Swaps in a minibinder against a BrnT family toxin

The target is a BrnT family toxin from the Terrabacteria group.

Target sequence: MVYTDIQQWRCLVYIESLEIDDHILDKIETKHGITFEEVEEACLSDRRHIRRSREGLYKLFSQTAAGRYVLVVLVYLGSGNWKVVTAREMTDMERRLYSKATGGE

Starting minibinder sequence: MSEEQRERRRKEVRRLFRELHVLAFKIWAKIKRRSATREDIEAFRREYEELRRRVSELPPGEVPEEDRARLARLLARVKALIEEAERQL

Here is the predicted structure of the unmutated complex.
């Protein structure tokens, strides 16, 4: 059942806590205009889409509460703990891919 | 105020933002999973009170008003999250 798969997914992949270095926090706000509140919203959203990337990195595609399309790059540290490597707005191509992955409209 | 003092203050404010955000996320994650325990809530309160004290110790007039207001809002958010988690018990 598709619903059951979604529930297993949530149990297997969850974010219990986030770490972030002070300089990354400063950089995402000053250079990318993304607040940590927006990162939190993106990470806890039911509409997030997570893909594995190279060398232990994960790309979390999501929307903030205000509907802003963001990409959060994460490293898994174990036991539900993750580290934020960077965050930025999605490109146009990424927005299209995200919309397809999350069911579109 | 010296440039060194200004830089130390900026770093302290950023550290407080970071620690409050980390706490807020941890509480919110427990709420979403409906998994907070009485022990979790007691620990969250201790962390909250310590951060509240550190914010209150920031020198008046030496922290931009925007930063002080943002810290106050974040403290209020953490407190509200603790209360929400407690209601789930």

Every structure and binding outcome described here comes from computational prediction, not from measurement.

The first design makes the swap R18M, and predicted binding shows a large loss against the starting binder, which remains the incumbent. R18, on the binder's first helix, lies against target I20 and forms a salt bridge with target D22. Methionine is long but uncharged, so the missing bridge is a likely cause, although the variant cannot be placed reliably on the target.

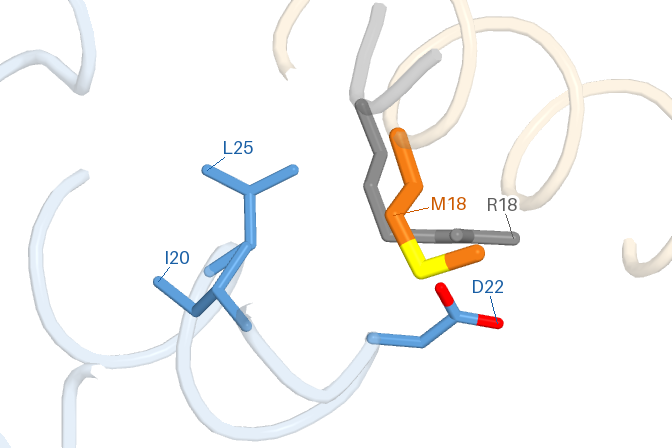
R18M, with the old side chain in gray, the new one in orange, and target I20, D22 and L25 in blue. In every panel, a dashed line is a polar contact in that particular model; only those that persist from model to model count as bonds in the text.

The design with A29L and R33F is expected to bind far less avidly than the incumbent. On the first helix, binder A29 touches target E16 and binder R33 rests on target Y14. With both replaced by bulky nonpolar residues, no dependable binding arrangement emerges, and neither swap can be blamed alone.

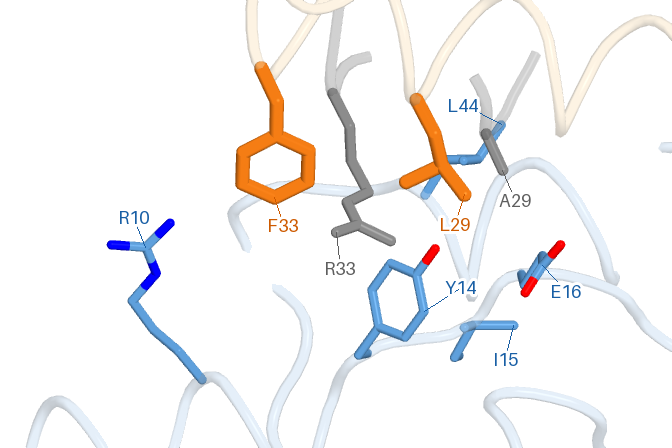
A29L and R33F, with target R10, Y14, I15, E16 and L44.

If the binder undergoes R33L alone, its complex is predicted to form less readily. Leucine may be a poor substitute for arginine against the ring of target Y14, but its own contacts are uncertain.

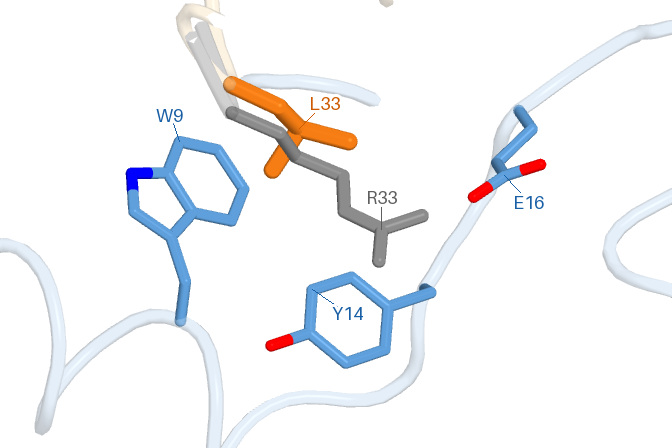
R33L, with target W9, Y14 and E16.

Given R33E, the model expects diminished binding. The residue against target Y14 turns negative, which may be unwelcome near target E16, though the complex is too poorly defined to confirm this.

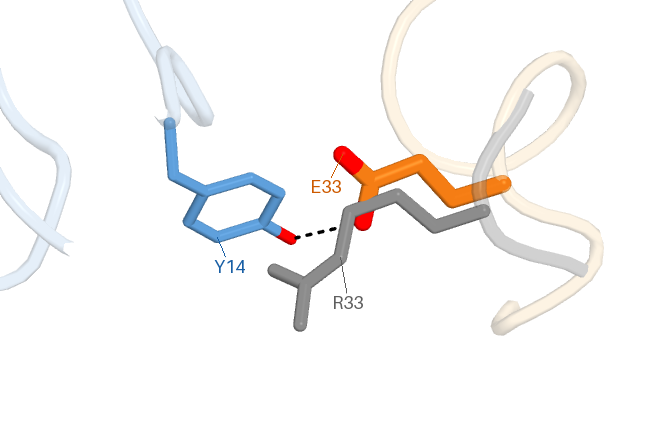
R33E, with target Y14.

For R14N together with R33Q, the computed result is a large loss in binding. Binder R14, also on the first helix, forms a salt bridge with target D26 that neutral asparagine cannot make, while glutamine changes the partner of target Y14. The variant has no clear placement, and the two effects cannot be separated.

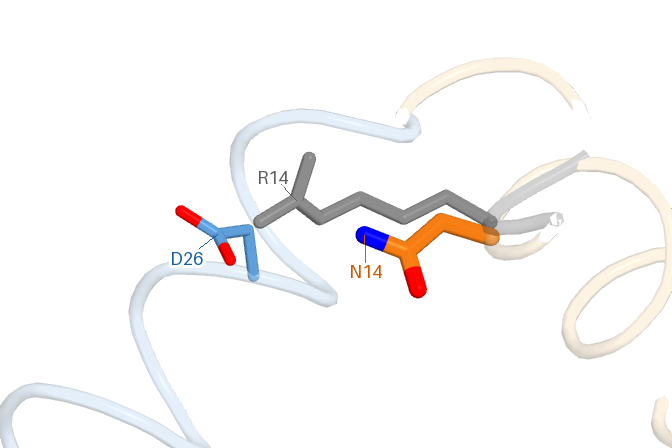
R14N, with the variant laid onto the earlier design's pose beside target D26.

The R18Y design is predicted to bind much less avidly than the incumbent. Where the tyrosine would sit is unresolved, but like methionine it lacks the charge to pair with target D22. Aromatic bulk appears to be no replacement for that pairing.

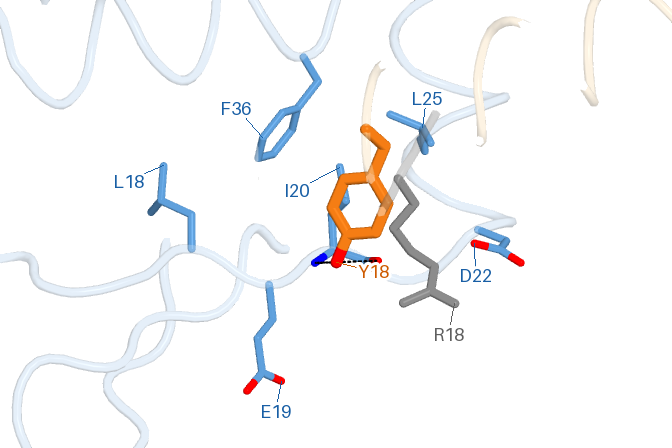
R18Y, with target L18, E19, I20, D22, L25 and F36.

If the binder takes H21Y and R33Y, the complex is predicted to form far more readily, and both swaps pass into a new incumbent. On the first helix, H21 touches only target F36, whereas the larger Y21 reaches target L25, F36 and E37. Binder Y33 keeps the contact with target Y14, extends over I15 and E16, and hydrogen bonds to the backbone of I15. Both rings cover more of the target, and this design alone cannot divide the credit.

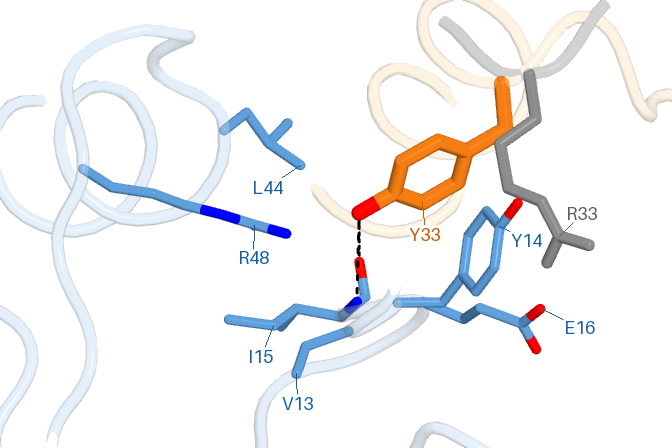
R33Y, with target V13, Y14, I15, E16, L44 and R48.

Given F25V, the model expects greatly diminished binding. Binder F25 sits at the center of the first helix's binding face, spanning target I15 through L18 as well as E40, C43 and L44. Valine retains only target S17, L18 and E40. Nearby, binder K26 loses target S17, and binder W28 loses target E40 and E41. The small branched side chain probably underfills the site and unsettles its neighbors.

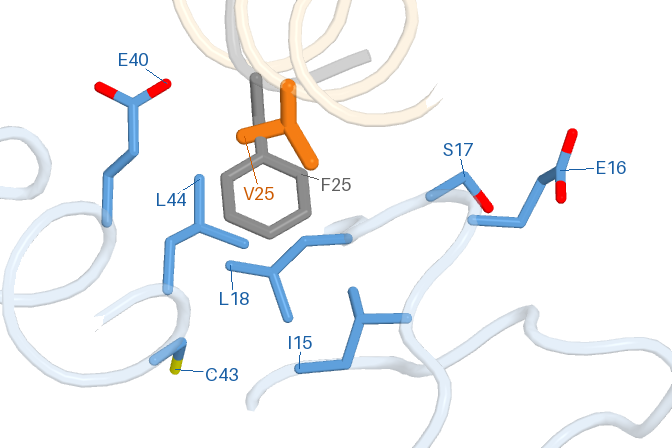
F25V, with target I15, E16, S17, L18, E40, C43 and L44.

For Y33F, predicted binding shows a large loss relative to the incumbent. Phenylalanine still meets target Y14, but the packing against target I15 and E16 disappears along with the backbone hydrogen bond. Only a hydroxyl has been removed, which suggests that this group anchors the ring across that stretch of the target.

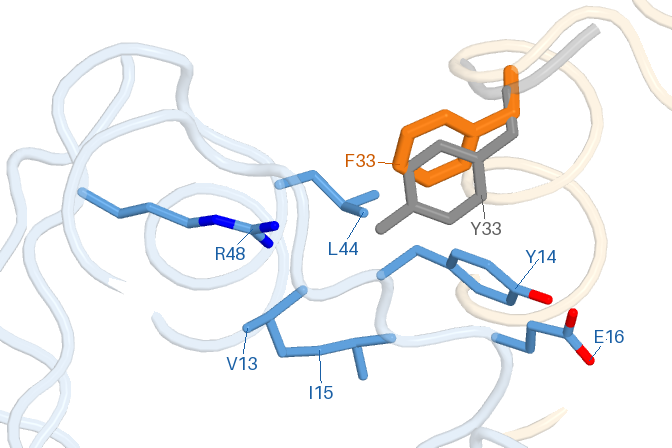
Y33F, with target V13, Y14, I15, E16, L44 and R48.

The K32D design is expected to bind far less avidly than the incumbent. Binder K32, on the first helix, donates a hydrogen bond to the backbone of target L44 and forms a salt bridge with target D46. Aspartate can do neither and may repel D46, although the prediction gives no trustworthy view of the altered interface.

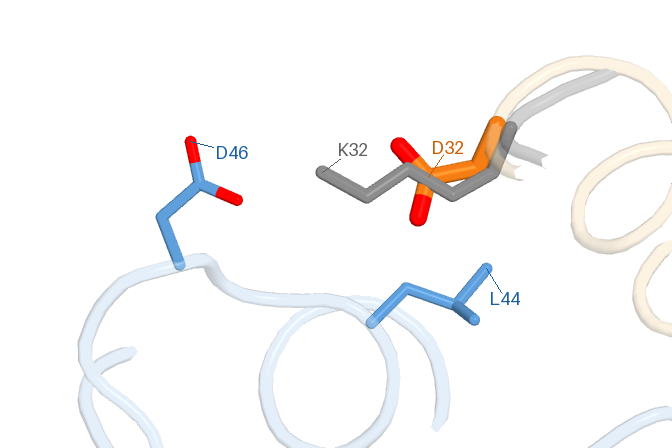
K32D, with target L44 and D46.

If the binder undergoes Y21W and R70P, the modelled complex forms less readily. Binder W21 keeps target L25 and F36 but gives up E37. On the binder's third helix, P70 loses the salt bridge that R70 makes with target E29 and finds no lasting contact. Proline may also distort the helix, but either swap could account for the decline.

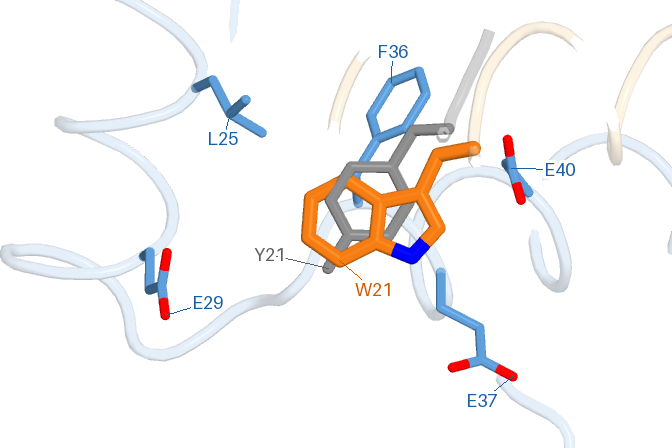
Y21W, with target L25, E29, F36, E37 and E40.

Given R18L, binding is expected to diminish. Leucine stays against target I20 and picks up target L25, and binder K32 now packs against target L44. However, the salt bridge to target D22 goes, as does the one between binder R70 and target E29. As with methionine and tyrosine, an uncharged side chain seems unable to make up for arginine.

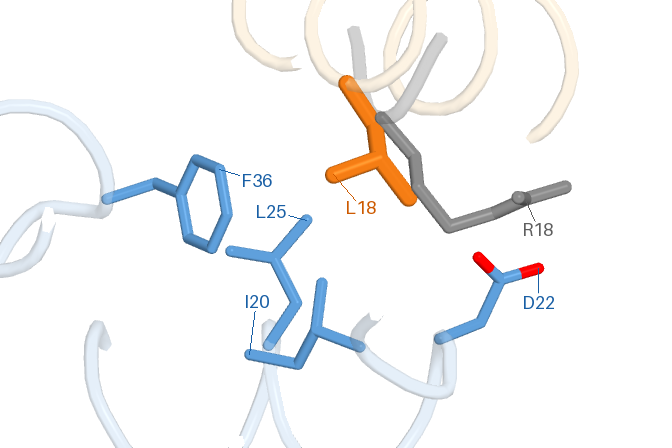
R18L, with target I20, D22, L25 and F36.

For Y33M, the computed result is a large loss in binding. Like phenylalanine, methionine holds on to target Y14 alone and makes no hydrogen bond to target I15. Binder K32 also loses its bond to the backbone of target L44. A new backbone hydrogen bond between binder F25 and target E40 apparently does not compensate.

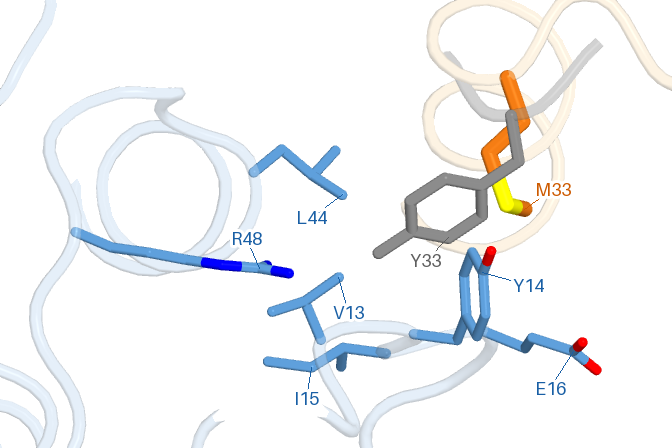
Y33M, with target V13, Y14, I15, E16, L44 and R48.

The R70M design is predicted to bind about as well as the incumbent, and the swap is not kept. Methionine gives up the salt bridge to target E29 and has no consistent partner, while binder R73 gains a bridge to target E37. Either the new bridge offsets the old one, or the old one contributes little.

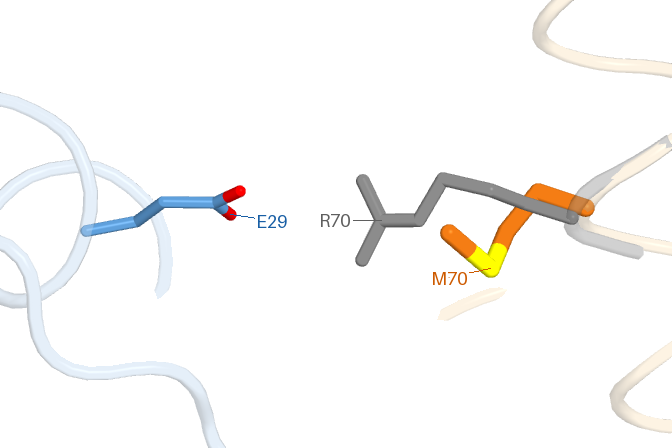
R70M, with target E29.

If the binder takes R73Y, the complex is predicted to form more readily, and this design becomes the incumbent. Before the swap, R73 on the third helix has no persistent contact with the target. Y73 lies against target E37 and hydrogen bonds to it. A rigid ring tipped with a hydroxyl plausibly holds this glutamate more steadily than a flexible arginine does.

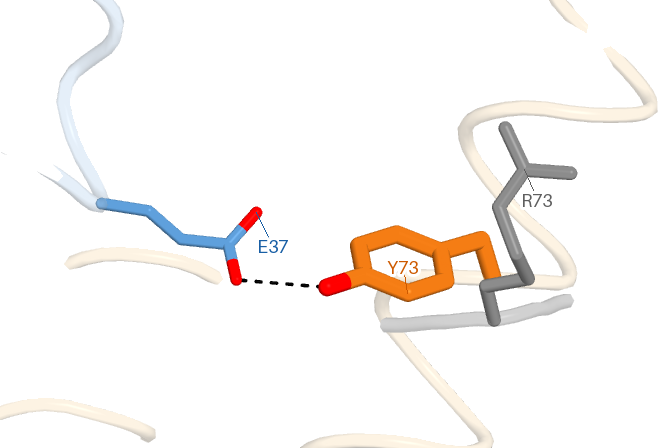
R73Y, with target E37.

Given W28H, the model expects improved binding, and the swap is kept. On the first helix, W28 rests against target E40, E41 and L44. Histidine lets go of E41, retains the other two and adds a hydrogen bond to E40, while binder A29 gains contact with target L44. The smaller, more polar ring may suit this acidic patch and let the helix settle closer.

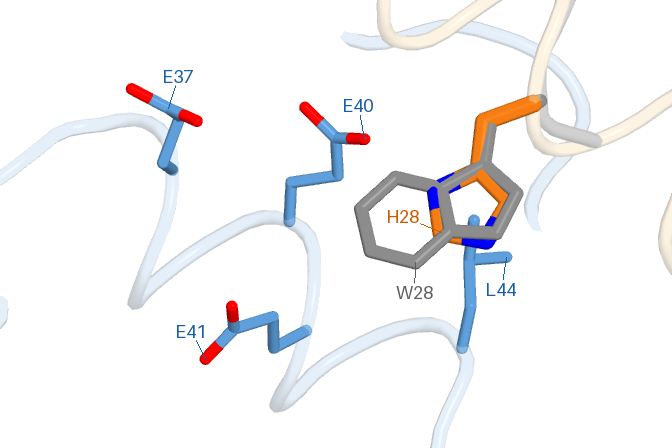
W28H, with target E37, E40, E41 and L44.

The best design overall carries H21Y, W28H, R33Y and R73Y. It is predicted to bind far better than the starting binder, and its interface is modelled with confidence.

Final sequence: MSEEQRERRRKEVRRLFRELYVLAFKIHAKIKYRSATREDIEAFRREYEELRRRVSELPPGEVPEEDRARLAYLLARVKALIEEAERQL

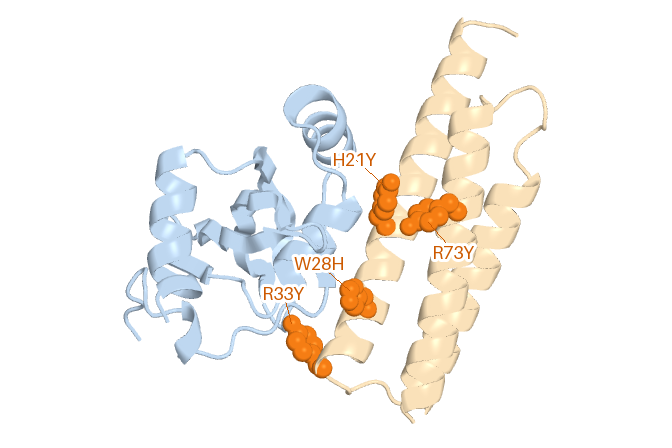
The whole final complex, with the target in pale blue, the binder in pale orange and the side chains that differ from the start as orange spheres.

The predictions favor a binder whose first helix presents aromatic rings flanked by positive charges. They call for a large hydrophobic side chain such as phenylalanine at binder position 25, and for tyrosine at 33, where it can bond to the backbone of target I15. Histidine is preferred to tryptophan at 28, beside target E40. Tyrosine at 21 fits against target L25 and F36, though its benefit is never isolated. On the flanks, binder R18 and K32 are best kept opposite target D22 and D46, with weaker evidence for binder R14 opposite target D26.

On the third helix, the predictions favor tyrosine at 73, facing target E37. Binder R77 forms salt bridges with target E37 and E40 but is untested, and position 70 tolerates methionine. The changes to avoid are neutralizing binder R18, reversing the charge of K32, shrinking F25 and replacing Y33 with a side chain that cannot make its hydrogen bond.